The binding site on Cmr5, an archaeal protein of the CRISPR type III-B/RAMP module, poses a problem of mixed chemistry. Its helices present leucines, alanines and a phenylalanine among lysines, arginines and glutamates. A binder has to cover the greasy surface while accommodating charged groups that would otherwise sit comfortably in water.

The target sequence is: MEVAVSQKALKYALETAFSHLESVARGFNNDGRALGSKLRTRSRSMPALMFDTGLLPTLTFLWAKAGDETYKKVYGLLEKEEQPQAKGELGGKEKRAPSLEELSYALYLYGVLKFLCHNGILSTDSVADPKSAIESLVRSGINNVMASLRLLEPYLVELKKLCEAAYEEEKE

The starting design, a 67-residue helical minibinder, is: SEKEFIKTSFDNYVKLKSYKRQGNTKDYDKQVKEFSKFLKKNEKILKKVYPEIVDADQFLEMIKEIV

Predicted complex (target, then binder):
Amino acid sequence: MEVAVSQKALKYALETAFSHLESVARGFNNDGRALGSKLRTRSRSMPALMFDTGLLPTLTFLWAKAGDETYKKVYGLLEKEEQPQAKGELGGKEKRAPSLEELSYALYLYGVLKFLCHNGILSTDSVADPKSAIESLVRSGINNVMASLRLLEPYLVELKKLCEAAYEEEKE
Amino acid sequence: SEKEFIKTSFDNYVKLKSYKRQGNTKDYDKQVKEFSKFLKKNEKILKKVYPEIVDADQFLEMIKEIV
Repeated sequence: MEVAVSQKALKYALETAFSHLESVARGFNNDGRALGSKLRTRSRSMPALMFDTGLLPTLTFLWAKAGDETYKKVYGLLEKEEQPQAKGELGGKEKRAPSLEELSYALYLYGVLKFLCHNGILSTDSVADPKSAIESLVRSGINNVMASLRLLEPYLVELKKLCEAAYEEEKE
Repeated sequence: SEKEFIKTSFDNYVKLKSYKRQGNTKDYDKQVKEFSKFLKKNEKILKKVYPEIVDADQFLEMIKEIV
């Protein structure tokens, strides 16, 4: 039982750090090492925020830092293989590509929501929409929010370990 | 070192993903064999980094599952 829980957390942390990172870097035409360095920064700082202020404030912060549009492009890329740069789907005015910082927050948020979904805490629709995920957790009550944070802990720890080993600290 | 072990694992993941995208089953299978040899040679490091992993074959299968 204990080994199975640890292997599950490792599997999903590998998925975020290796698979999703590579896909996002590739899909947005970015350097995977640079995105990895940003994800390393998120993986070191966000667990502390989450344990200090709670799951819901941290999810709200991640959503704000990623931006709703960037998150949904990352979601579409990872879940539906939608190319974020295809055919001017970026809106009706002059577009800028998401920054590496925005992508790293979106990737980290996606990983958290996906892990909660896989463990039966969130629906697939909630992974698509951070607002819906937050509302669902609010409705579930404080005991379930606290349990979700406890469930996340092994995943957050493994993700941090992988990122610290695989990627360099951000350059100034 | 533990850092180099994870970096090499990531590099192998990237190669496997690339071969799979290309439909290059020959080079994919060759790379799997090379990665397996690396993991078996470094099983002490693997178990130190991930004590929850039984052996090199289990870790290889985890990586293949996410490719």

Every structure and outcome here is a computer prediction, and none has been measured. Each variant is compared with the working design, the best one so far. Residues belong to the binder unless identified as the target's.

## Positions 3 and 63

Q: What happens with K3V/I63V, which puts valine into helices 1 and 3?

A: Computed binding goes down. Lys3 lies against target Ala165 and forms a salt bridge with target Glu168, whereas Val3 only grazes the alanine. Ile63 touches target Leu14 and Phe18, but Val63 keeps no steady contact. Both valines may simply be too short.

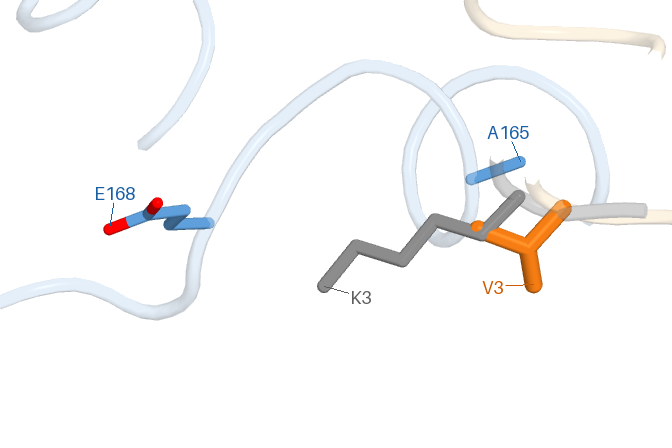
K3V near target Ala165 and Glu168, with the old side chain in gray, the new one in orange and target residues in blue. In every panel, a dashed line is a polar contact in that particular model; a bond that most other predictions lack is treated as absent in the text.

## Positions 21 and 52

Q: How does R21A/E52S, in helix 1 and the loop before helix 3, affect the interface?

A: The result is a predicted loss. Ala21 gives up the arginine's salt bridge with target Glu22 and its packing against target Arg26. Ser52 keeps the glutamate's contact with target Ser6 and backbone hydrogen bond to target Gln7. Both substitutions remove a nearby like charge, but that relief apparently does not cover the losses, which include the Lys3 salt bridge.

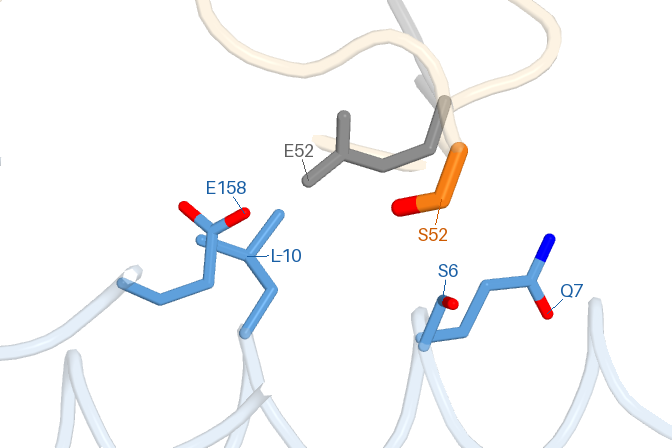
E52S beside target Ser6, Gln7, Leu10 and Glu158.

## Positions 3, 13 and 53

Q: What does K3R/Y13E/I53F do?

A: The modelled interaction gets weaker. Arg3 trades the salt bridge for a hydrogen bond to the backbone of target Glu164, close to the positive target Arg40. Glu13 still touches target Phe18 but loses the tyrosine's hydrogen bond to target Ser19, and a carboxylate is probably a poor cover for a phenyl ring. In the loop, Phe53 adds target Gln7 to the isoleucine's contact with target Leu10, while Gln58 and Met62 lose hold of that glutamine.

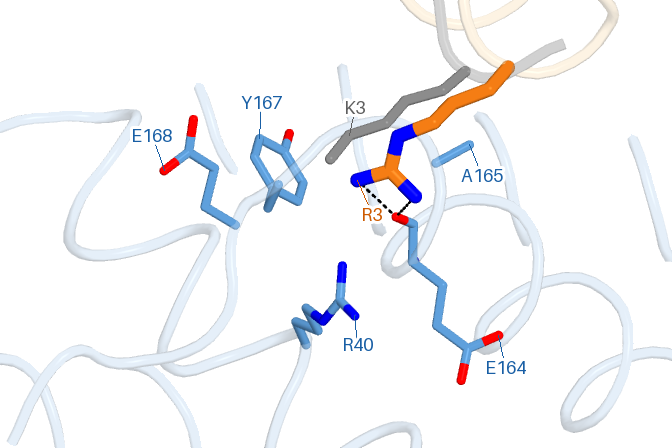
K3R among target Arg40, Glu164, Ala165 and Glu168.

## Positions 16 and 58

Q: Does L16I/Q58N, a pair of conservative substitutions, make a difference?

A: Computed binding stays about level, and the working design is unchanged. Neither leucine nor isoleucine at position 16 in helix 1 steadily touches the target. In helix 3, Asn58 preserves the glutamine's hydrogen bond to target Gln7, so the shorter amide appears sufficient here.

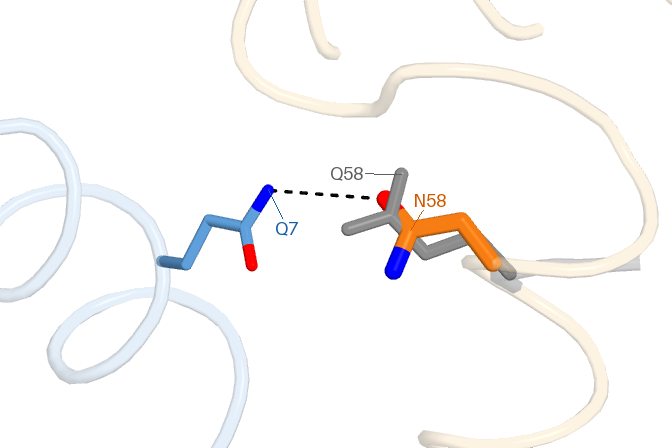
Q58N next to target Gln7.

## Positions 13, 21 and 50

Q: How does the binder respond to Y13N/R21Y/Y50W?

A: The modelled interface deteriorates sharply, and no reliable binding pose emerges. The substitutions remove the Tyr13 ring from target Phe18, take away the charge that pairs with target Glu22, and enlarge the loop residue resting on target Leu10. Without a trustworthy structure, the damage cannot be traced to any one of them.

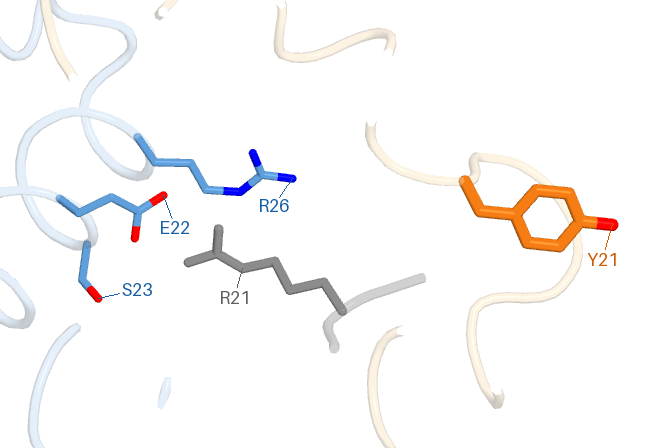
R21Y near target Glu22, Ser23 and Arg26, with the variant laid onto the earlier design's pose.

## Positions 52 and 66

Q: What follows from E52V/I66Q, which makes the loop less polar and the end of helix 3 more polar?

A: This variant is expected to be a much weaker binder, and its placement is uncertain. In the working design, Ile66 spans target Leu14, Glu15, Phe18 and Ser19, while Glu52 sits by target Ser6 and Gln7. An amide on the greasy patch and a hydrocarbon at the polar edge could both be mismatches.

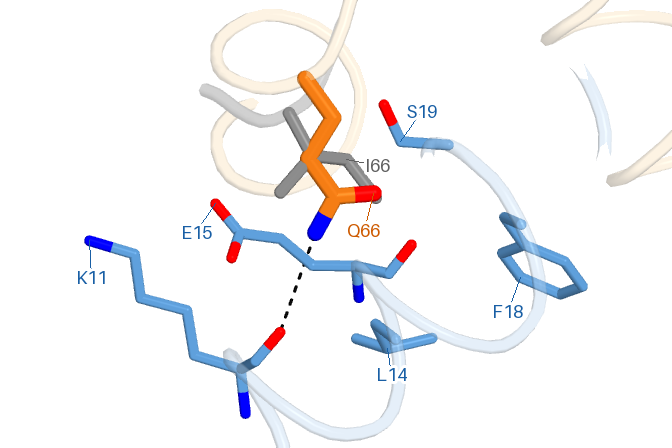
I66Q with target Lys11, Leu14, Glu15, Phe18 and Ser19.

## Positions 7 and 52

Q: Where does K7L/E52D lead?

A: It leads to a predicted loss. Leu7 in helix 1 exchanges the lysine's salt bridge with target Glu168 for contact with target Ala165, which Lys3 no longer touches. Asp52 keeps the backbone hydrogen bond to target Gln7 and adds a hydrogen bond to target Ser6. The loop looks well accommodated, making the leucine the likelier cost.

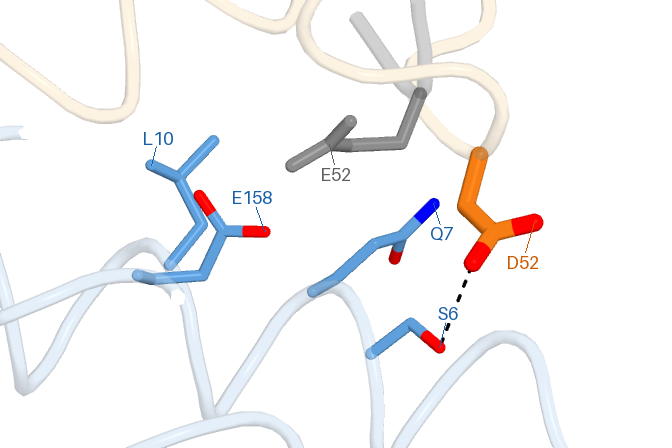
E52D beside target Ser6, Gln7, Leu10 and Glu158.

## Positions 7 and 9

Q: What is the effect of K7R/S9T, both in helix 1?

A: Computed binding goes up substantially, and this becomes the working design. The substituted residues explain little: Arg7 loses the salt bridge with target Glu168 and only brushes target Ala165 and Ala166, while Thr9, like serine, hardly reaches target Phe18. Elsewhere, Phe10, Tyr50 and Phe59 gain contacts with target Ala166, Glu158 and Leu10, respectively. Better seating of these rings may outweigh the lost polar bonds.

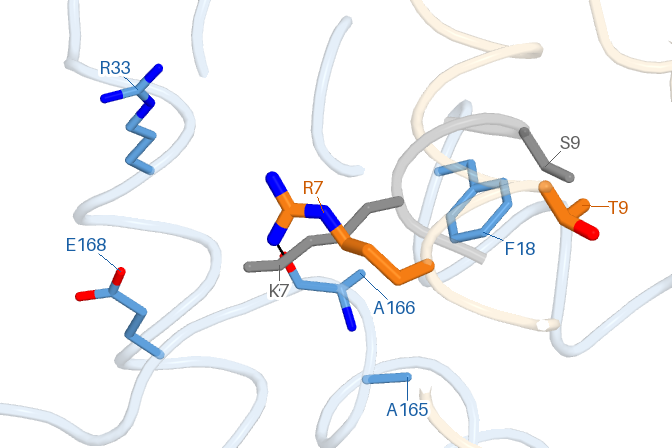
K7R/S9T with target Phe18, Ala165, Ala166 and Glu168.

## Positions 2, 58 and 62

Q: With Arg7 and Thr9 in place, how does E2Q/Q58N/M62Y fare?

A: The modelled interaction gets far weaker. Position 2 has no steady contact before or after, and this time Asn58 misses target Gln7. Met62 in helix 3 lies across target Leu10, Lys11 and Leu14, but Tyr62 touches only Leu10. A rigid ring may be unable to follow the surface as methionine does.

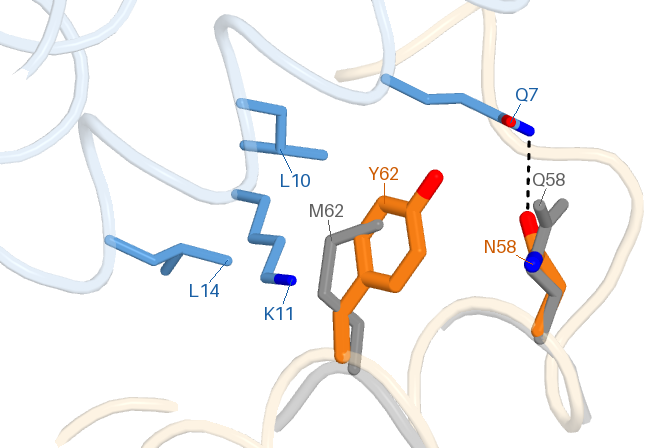
M62Y and Q58N facing target Gln7, Leu10, Lys11 and Leu14.

## Positions 9, 22 and 54

Q: What comes of T9S/Q22K/V54K, at the margins of the interface?

A: A large predicted loss follows, which the direct contacts hardly explain. Ser9 skims target Phe18 as threonine does, position 22 stays clear of the target, and Lys54 in the loop gives up only a faint touch on target Gln7. However, two ring contacts that arrived with K7R/S9T vanish: Phe10 on target Ala166 and Phe59 on target Leu10.

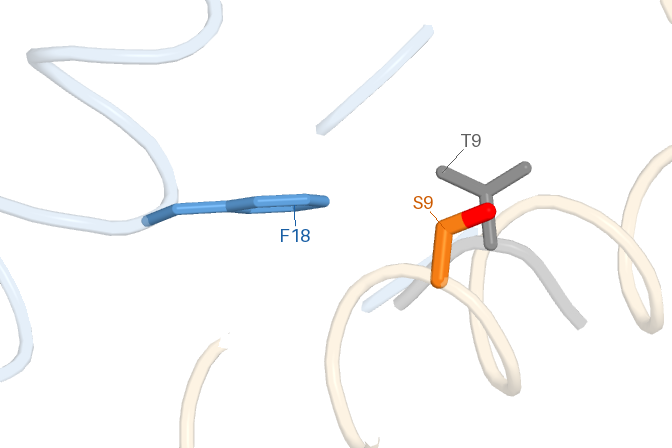
T9S beside target Phe18.

## Positions 3 and 62

Q: How does K3R/M62Y compare with the working design?

A: It is expected to be a far weaker binder. Arg3 stays on target Ala165 and gains a salt bridge with target Glu168. Tyr62 again keeps only target Leu10 of the methionine's partners, and Gln58 and Phe59 lose contacts too. The repeated pattern casts suspicion on the tyrosine, although it is never tested alone.

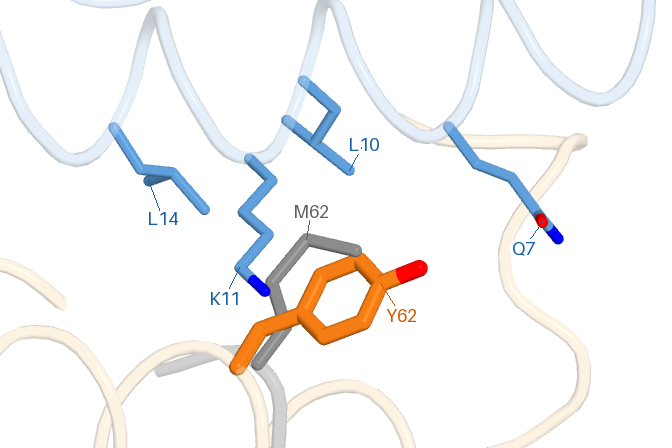
M62Y facing target Gln7, Leu10, Lys11 and Leu14.

## Positions 52, 65 and 66

Q: What happens when E52Q/E65N/I66R removes two negative charges and adds a positive one?

A: Computed binding drops steeply, with no dependable pose to inspect. Gln52 neutralizes the loop residue beside target Ser6 and Gln7. Asn65 cannot reproduce the salt bridge from Glu65 to target Lys11, and Arg66 puts a charge where isoleucine covers target Leu14 and Phe18. Each could contribute.

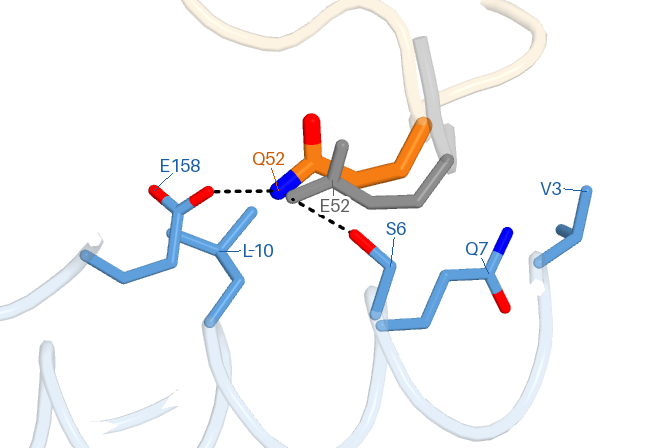
E52Q with target Val3, Ser6, Gln7, Leu10 and Glu158.

## Positions 6, 13 and 21

Q: What does I6M/Y13H/R21K, spread along helix 1, do to binding?

A: The modelled interface deteriorates badly. Met6 keeps the isoleucine's contacts with target Leu162 and Ala165 and adds target Ala166. His13 stays on target Phe18 and Ser19 but lacks the hydrogen bond that Tyr13 now makes to target Glu22. Lys21 loses the salt bridge to that same glutamate, suggesting that positive charge cannot replace arginine's reach and shape.

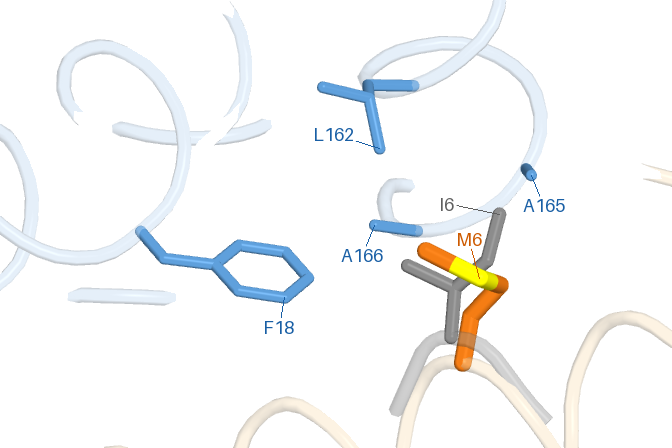
I6M near target Phe18, Leu162, Ala165 and Ala166, with the old binder laid onto the new pose.

## Positions 6, 21 and 62

Q: What is the outcome of I6K/R21A/M62L?

A: The predicted loss is large. Lys6 touches target Ala165 but no longer target Leu162, a surface that probably prefers an uncharged partner. Ala21 again abandons target Glu22 and Arg26. Leu62 keeps target Leu10 and Leu14 but misses target Lys11, so every substituted position gives something up.

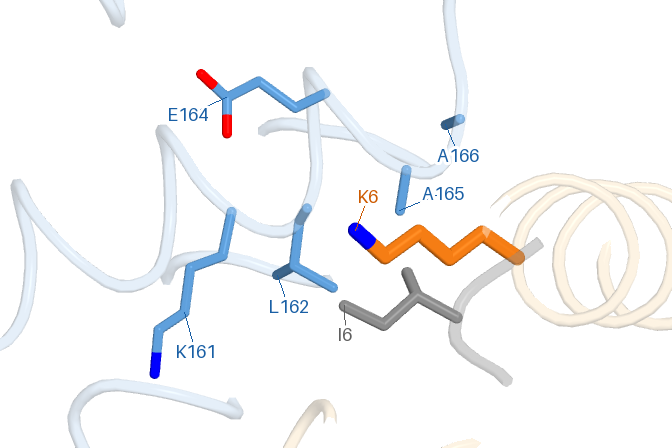
I6K among target Lys161, Leu162, Ala165 and Ala166.

## Positions 10 and 52

Q: How do the aliphatic side chains of F10V/E52L suit this site?

A: The modelled interaction weakens greatly. Phe10 in helix 1 reaches target Phe18, Ala166 and Tyr167, while the smaller valine keeps only Phe18. Leu52 loses steady contact altogether, including the backbone hydrogen bond to target Gln7. A bond made through the backbone may still depend on a side chain that suits its surroundings.

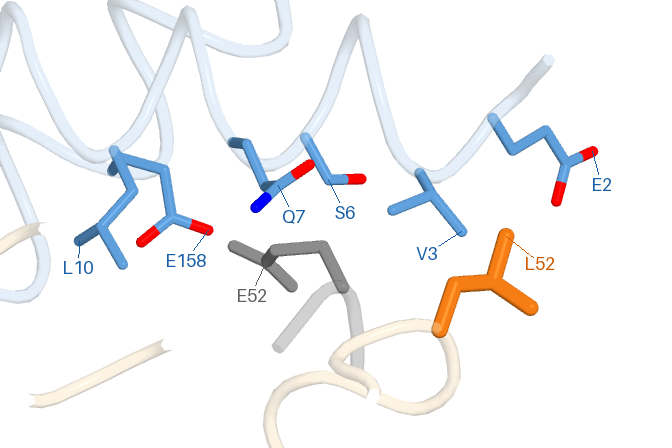
E52L near target Ser6, Gln7, Leu10 and Glu158.

## Positions 10 and 62

Q: What about F10Y/M62I, which adds a hydroxyl to one side chain and a branch to another?

A: Computed binding falls a long way. Tyr10 retains target Phe18 and Tyr167 but leaves target Ala166. Ile62 touches only target Lys11, losing both leucines. Arg7 gains a salt bridge with target Glu168 and Tyr13 a hydrogen bond to target Ser19, but these apparently cannot make up for the lost hydrophobic packing.

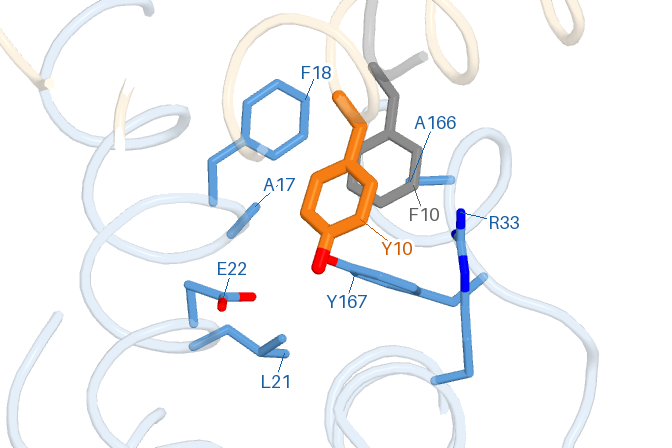
F10Y among target Phe18, Leu21, Ala166 and Tyr167.

## Positions 3 and 52

Q: What results from K3R/E52D, which preserves both charges?

A: The modelled interaction is essentially unchanged, so the working design stays. Arg3 remains by target Ala165 and Arg40 and adds a hydrogen bond to the backbone of target Glu164. Asp52 keeps its backbone bond to target Gln7, touches target Val3 and hydrogen-bonds to target Ser6. This tolerance suggests that earlier losses involving either substitution owe more to the accompanying changes.

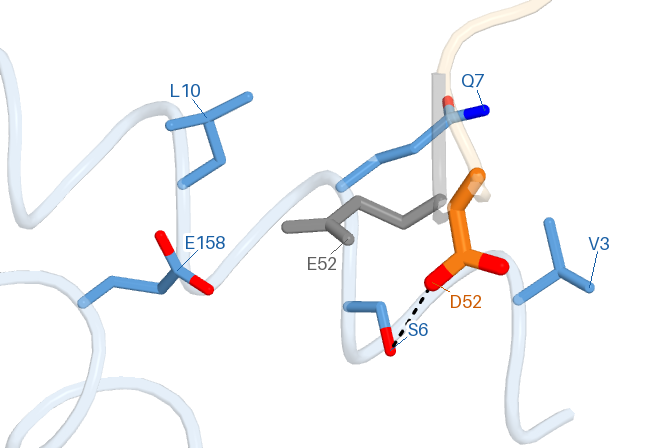
E52D beside target Val3, Ser6, Gln7 and Leu10.

## Positions 4, 7 and 32

Q: How does E4K/R7K/V32L, which returns lysine to position 7, turn out?

A: It brings a large predicted gain and becomes the working design. Lys7 rests on target Ala165 and Ala166, which arginine only brushes. Phe10 shifts from target Ala166 and Tyr167 to target Leu21 and Leu162, and Thr9 settles against target Phe18. Positions 4 and 32, in helices 1 and 2, have no steady target contact before or after. They may influence how the helices sit, but the contributions cannot be separated.

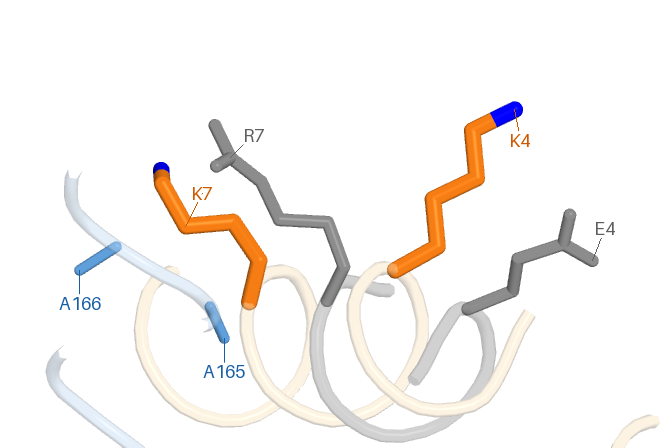
R7K and E4K, shown with target Ala165 and Ala166.

## Positions 3, 10 and 17

Q: What does K3L/F10R/K17R do to this working design?

A: Computed binding goes down sharply. Leu3 keeps target Ala165 without placing a charge near target Arg40. Arg17 stays against target Glu22 and adds hydrogen bonds to target Ser19 and Ser23. Arg10 bonds to target Glu22 and Tyr167 but leaves target Leu21 and Leu162, and Ile6 also loses that second leucine. The new polar bonds probably fail to repay the uncovering of hydrophobic surface.

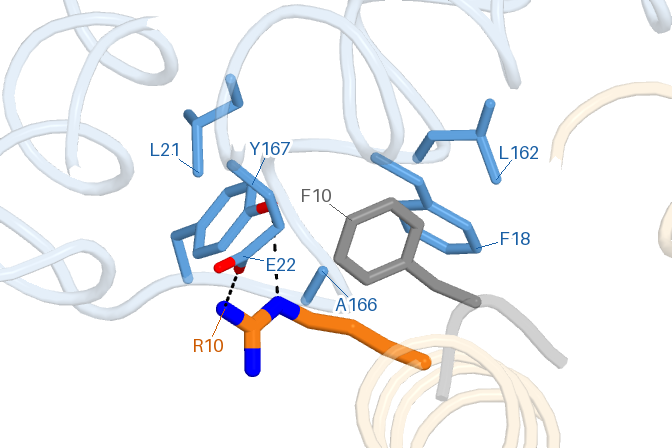
F10R among target Phe18, Leu21, Glu22, Leu162 and Tyr167.

## What the target asks for

The best design overall comes from K7R/S9T followed by E4K/R7K/V32L, a net change of E4K/S9T/V32L. It has a confidently modelled interface and is expected to be a much stronger binder than the start.

Its sequence is: SEKKFIKTTFDNYVKLKSYKRQGNTKDYDKQLKEFSKFLKKNEKILKKVYPEIVDADQFLEMIKEIV

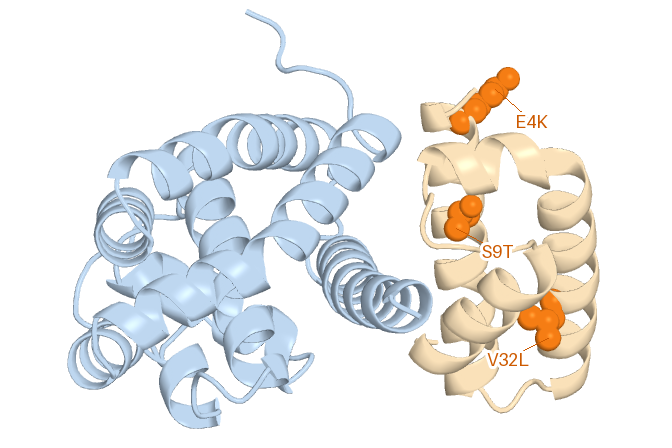
The final complex, with the target in pale blue, the binder in pale orange and side chains that differ from the start as orange spheres.

Because substitutions always come in groups, preferences at single positions remain inferences. The predictions favor a hydrophobic center, with Phe10 against target Phe18, Leu21 and Leu162, flanked by Ile6 and the ring of Tyr13. Along target Leu10, Lys11 and Leu14, they favor a flexible methionine at 62 and an isoleucine at 66, supported by Tyr50, Ile53, Phe59 and Ile63.

At the rim, the predictions favor Arg21 paired with target Glu22, Glu65 paired with target Lys11, and glutamate or aspartate at 52 beside target Ser6 and Gln7. Lys7 and Thr9 contribute packing, and the best design has no salt bridge to target Glu168.

They argue against shrinking Phe10 or making it polar, placing a ring or branch at 62, putting polar groups at 66, and making position 52 hydrophobic. Above all, the predictions favor keeping the target's greasy surface covered over adding hydrogen bonds or salt bridges at its expense.